# A minibinder against a UPF0033 domain, swap by swap

The target is a UPF0033 domain-containing protein from Gammaproteobacteria: MEILDLRNLHCPMPILKTKQALQKMNEGEEITVVTTDPHSEIDFKAFLGKTSNQLMKFWVKDGEYFFIIKKING

The starting design is an 88-residue minibinder: GNLSLSELLERIMFDGGTDPSAVDVAYRIIEVMKENGVSVKEVLKVLPEHVKRIAKVYKKNYKLSDKEEADFADLYFDRIRDEVEAAQ

The target's site runs from a loop, L9, H10, C11 and P12, into a helical surface bearing M13, I15, L16, K17, K19, Q20 and Q23, with H39 and D43 alongside. The binder meets it with helices 2, 3 and 4 and neighbouring loops. All structures and effects described here are computed, not measured. Each mutant is built on, and compared with, the best design so far, the incumbent.

## The H10 loop and the hydrophobic patch beside it

The first mutant combines S21N and L75N. Binder S21 lies in a loop against target H10, while L75, on helix 4, covers target P12, I15 and L16. The pair is predicted to weaken binding sharply, leaving no reliable docked arrangement. A polar amide probably suits that hydrophobic patch poorly, though either swap could be responsible.

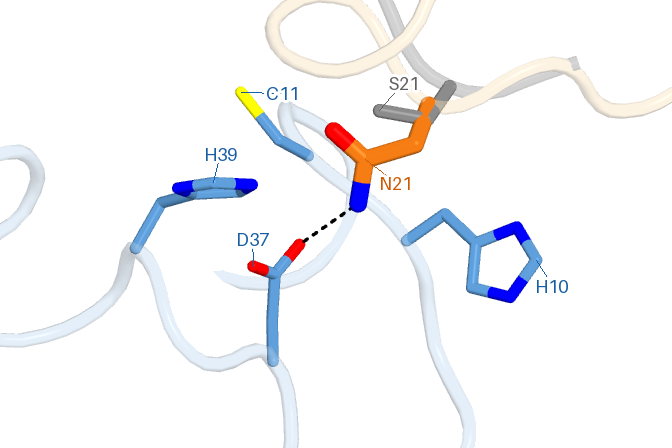
S21N near target H10, C11, D37 and H39, with the old side chain gray, the new one orange and target residues blue. Only one of the repeated predictions is pictured each time, with dashes for its possible hydrogen bonds; the text goes by what most predictions agree on, which may be fewer bonds.

Next come A22W and V23T, on helix 2. Binder A22 rests on target C11 and shares a backbone hydrogen bond with it; V23 touches C11 and H39. Together the swaps are predicted to weaken binding. W22 reaches target C11, P12, I15 and D43, both new residues hydrogen-bond to D43, and smaller contacts form elsewhere. But the backbone bond disappears, as do binder S21's contact with H10, L75's with P12 and R79's with C11. The indole may be prying the original fit apart.

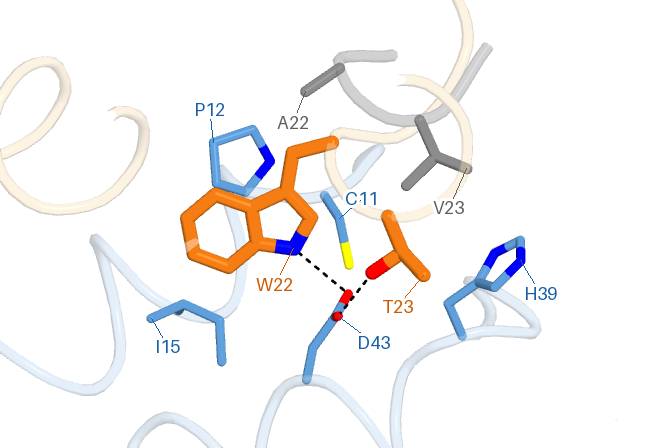
A22W and V23T with target C11, P12, I15, H39 and D43.

S21T adds a methyl to the binder serine beside target H10. Predicted binding falls steeply. Threonine still touches H10, so the contacts do not explain the loss; perhaps this loop tolerates little beyond serine.

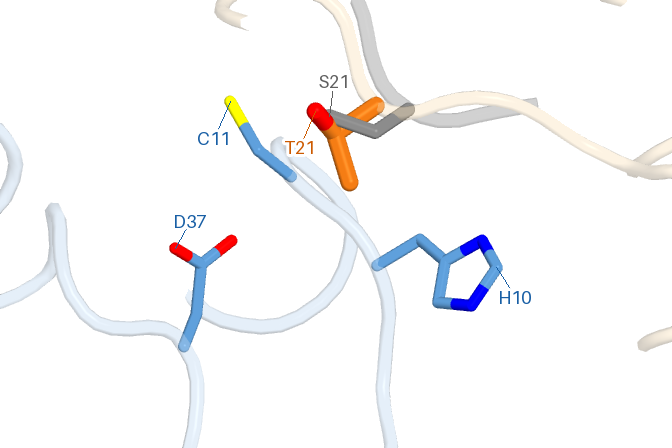
S21T beside target H10, C11 and D37.

Y27Q replaces a helix 2 tyrosine that only grazes target H39. Predicted binding is essentially unchanged, and the incumbent stays. The glutamine finds no lasting partner, suggesting that this contact contributes little here.

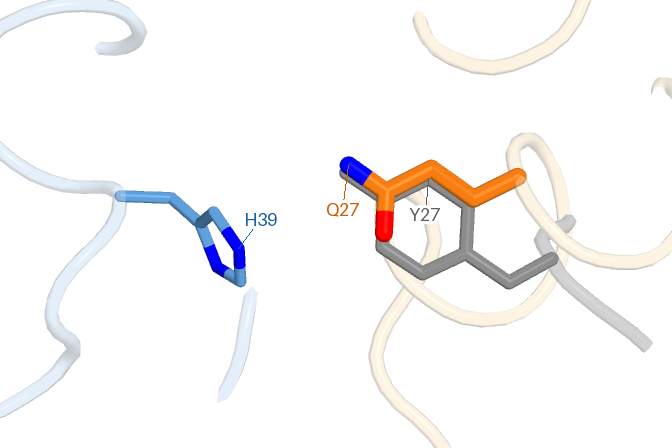
Y27Q near target H39.

L75Q changes only the binder leucine over target P12, I15 and L16. It is predicted to weaken binding greatly, and the complex cannot be placed with confidence. As with asparagine, the likely cost is burying an amide against carbon surfaces that offer it no hydrogen bonds.

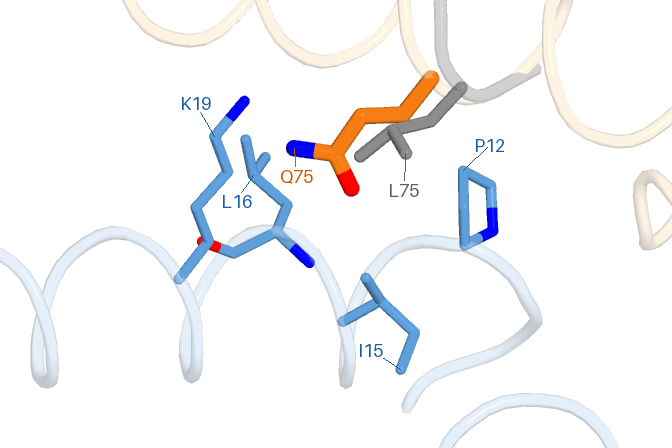
L75Q with target P12, I15, L16 and K19.

A22V and L75K alter both the binder alanine at target C11 and that same leucine. A large loss of binding is predicted, again without a dependable pose. Valine could crowd the backbone bond, and lysine brings a charge to a nonpolar patch near target K19, but the effects cannot be separated.

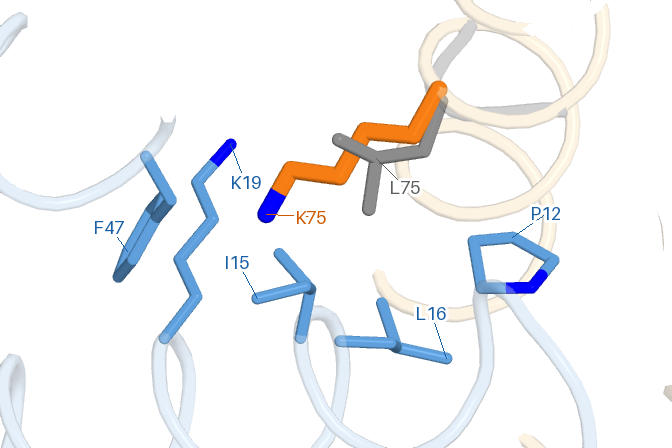
L75K, laid onto the earlier design's pose, with target P12, I15, L16, K19 and F47.

A22G removes the binder methyl that lies against target C11. This is predicted to weaken binding. The backbone hydrogen bond survives while the packing goes, so the methyl seems to earn its place, although glycine may also loosen the helix.

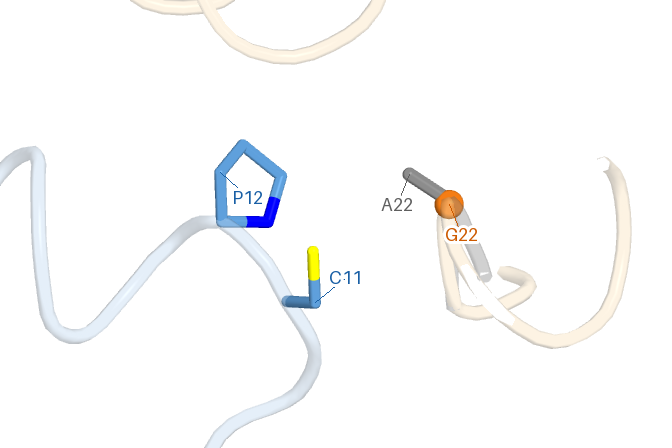
A22G beside target C11 and P12.

## Helices 3 and 4 along the target helix

D71E and Y76W enlarge two helix 4 residues: D71 forms a salt bridge with target K19, and Y76 touches P12. The mutant is predicted to bind more weakly. Both interactions persist, E71 adds contact with target L16, and binder D24 gains a hydrogen bond to H39. These contacts offer no clear reason for the decline.

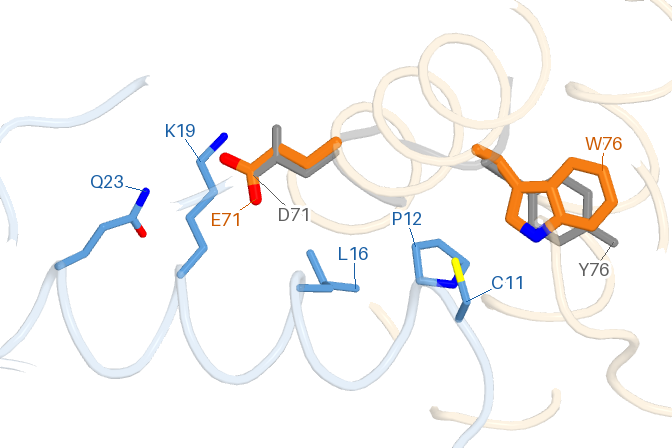
D71E and Y76W with target C11, P12, L16, K19 and Q23.

L64Y comes with F72S. Binder L64, in the loop before helix 4, leans on target L16, and F72 spans P12, M13 and L16. The combination is predicted to weaken binding severely, and no trustworthy complex emerges. Losing the phenyl ring plausibly hollows out the interface, though the bulkier tyrosine may contribute.

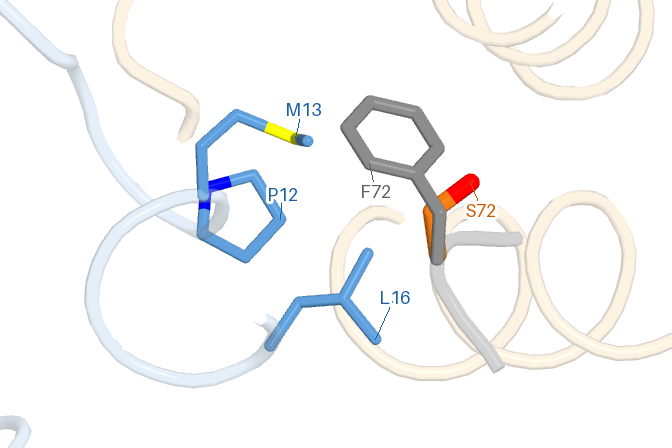
F72S with target P12, M13 and L16.

E68R reverses the charge of a helix 4 glutamate that touches and hydrogen-bonds to target Q20. Weaker binding is predicted. Arginine still meets Q20 but loses the hydrogen bond; elsewhere binder S21 leaves H10, and binder D82 forms a salt bridge with target K50. A positive charge may be unwelcome so near target K19.

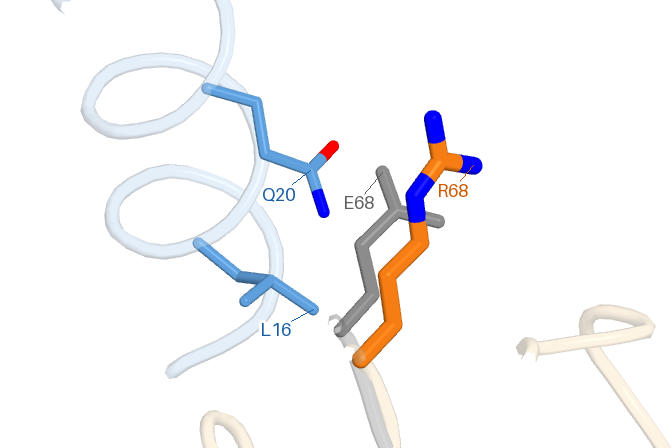
E68R near target L16 and Q20.

Y58F and E68W follow, changing the helix 3 tyrosine against target M13 and the glutamate at Q20. They are predicted to strengthen binding, and this mutant becomes the incumbent. F58 keeps the M13 contact, W68 spreads across target L16, K19, Q20 and Q23, and binder Y27 gains a hydrogen bond to H39. An indole can cover both leucine and the aliphatic stems of polar side chains, which makes it an attractive explanation, but neither swap is tested alone.

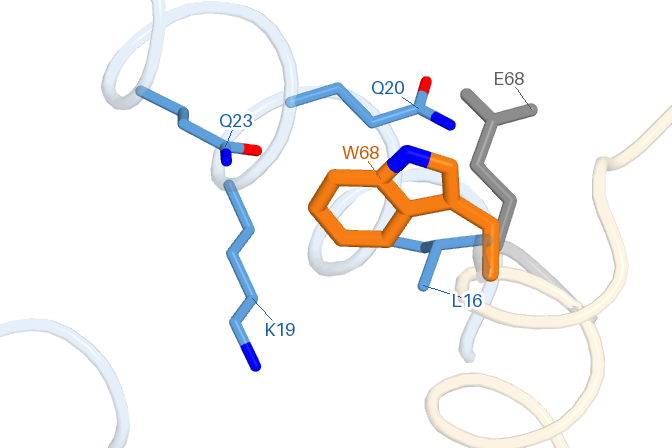
E68W with target L16, K19, Q20 and Q23.

On this new background, L75F puts a ring in place of the binder leucine over target P12, I15 and L16. The swap is predicted to weaken binding. Phenylalanine retains those partners and reaches target K19 and F47, yet binder S21 loses H10. The position appears to select for size as well as hydrophobicity, with the ring perhaps nudging the binder out of register.

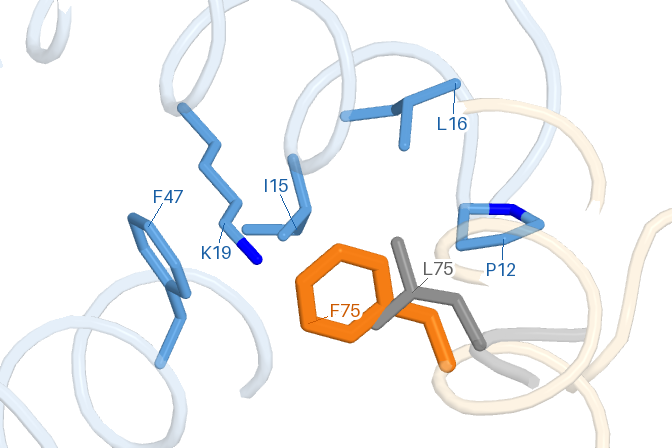
L75F with target P12, I15, L16, K19 and F47.

L64D replaces the binder's loop leucine against target L16. Predicted binding drops drastically, and the docking becomes uncertain. A carboxylate is costly to strip of water beside a leucine. With the earlier tyrosine mutant in mind, leucine's shape may matter too.

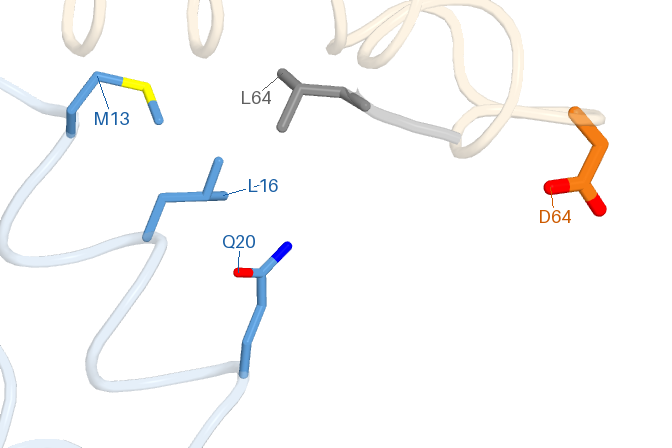
L64D, laid onto the earlier design's pose, with target M13, L16 and Q20.

## Around C11, H39, M13 and P12

A22I revisits the binder alanine that touches and backbone-bonds to target C11. It is predicted to weaken binding greatly, with no convincing pose. Like valine, isoleucine branches right beside the backbone, where there is probably little room. Tryptophan, which branches farther out, still docked, but lost the backbone bond.

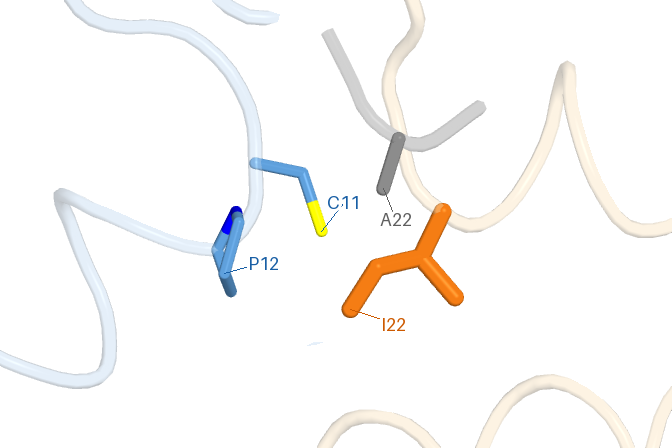
A22I beside target C11 and P12.

Y27N replaces the binder tyrosine that now hydrogen-bonds to target H39. A major loss of binding is predicted, and the binder has no well-defined placement. Glutamine was tolerated on the earlier background, so the missing ring is an incomplete explanation. Asparagine's poorer helix propensity, or the changed background, could account for the difference.

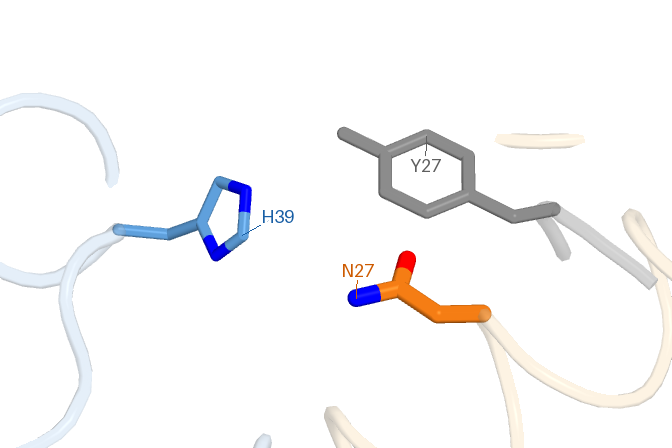
Y27N, laid onto the earlier design's pose, near target H39.

F58V shrinks the helix 3 residue lying against target M13. It is predicted to strengthen binding and becomes the incumbent, with W68 retained. Valine only brushes M13, and binder Y27 loses its hydrogen bond to H39, so added contacts are not the explanation. A smaller side chain may let its neighbours settle better.

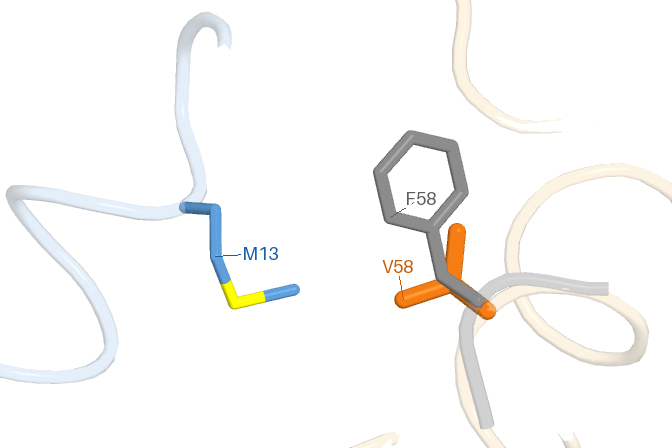
F58V near target M13.

Y76F removes the hydroxyl from the helix 4 ring against target P12. The prediction shows no appreciable change in binding, and the swap is not carried forward. Phenylalanine keeps the proline contact, suggesting that the hydroxyl is dispensable.

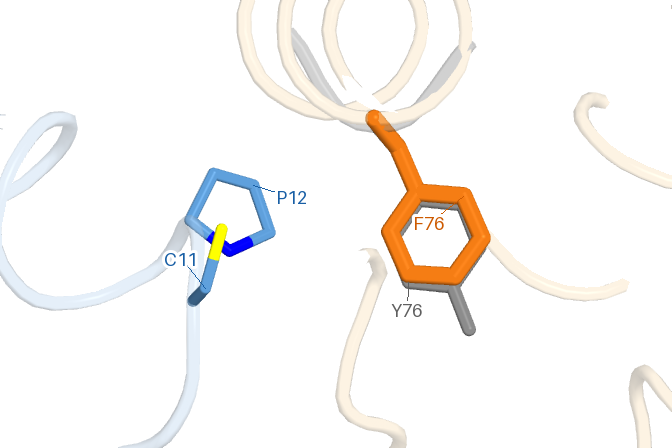
Y76F beside target C11 and P12.

## The whole interface

The best design carries Y58V and E68W relative to the start: GNLSLSELLERIMFDGGTDPSAVDVAYRIIEVMKENGVSVKEVLKVLPEHVKRIAKVVKKNYKLSDKWEADFADLYFDRIRDEVEAAQ

It is predicted to bind far more strongly than the starting design, and its modelled interface is confident.

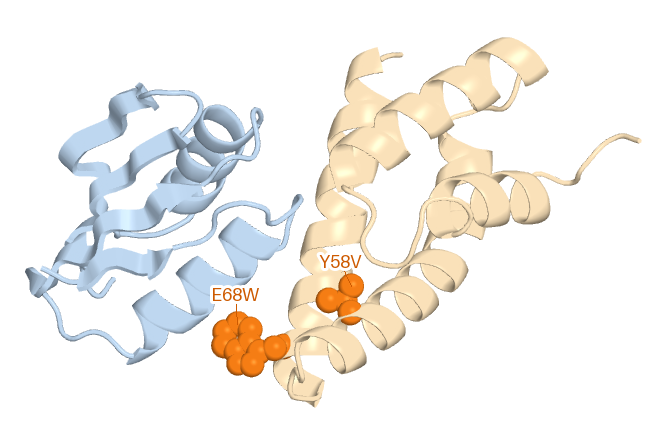
The final complex, with the target pale blue, the binder pale orange and the side chains that differ from the start as orange spheres.

The predictions favor a closely fitted hydrophobic cover for target P12, M13, I15 and L16, supplied by binder L64, F72 and L75. Leucine is preferred at 75, where polar residues are very costly and phenylalanine also loses ground. Position 64 disfavors aspartate, while the evidence for F72 comes only from a paired swap. Tyrosine and phenylalanine serve equally at 76.

Against target H10 and C11, the predictions favor small residues: serine at binder 21 and alanine at 22, with its backbone hydrogen bond intact. Branching next to the backbone is best avoided at both, as is glycine at 22. Tyrosine is the safer choice at 27, and asparagine is disfavored.

Toward the edge, the favored design has tryptophan at binder 68, across target L16, K19, Q20 and Q23, where arginine is disfavored, and valine in preference to phenylalanine at 58. It keeps the salt bridges from binder D71 to target K19 and binder R79 to target D43, though their worth is never isolated. Throughout, preserving the fit around target H10, C11 and P12 appears to matter more than adding contacts.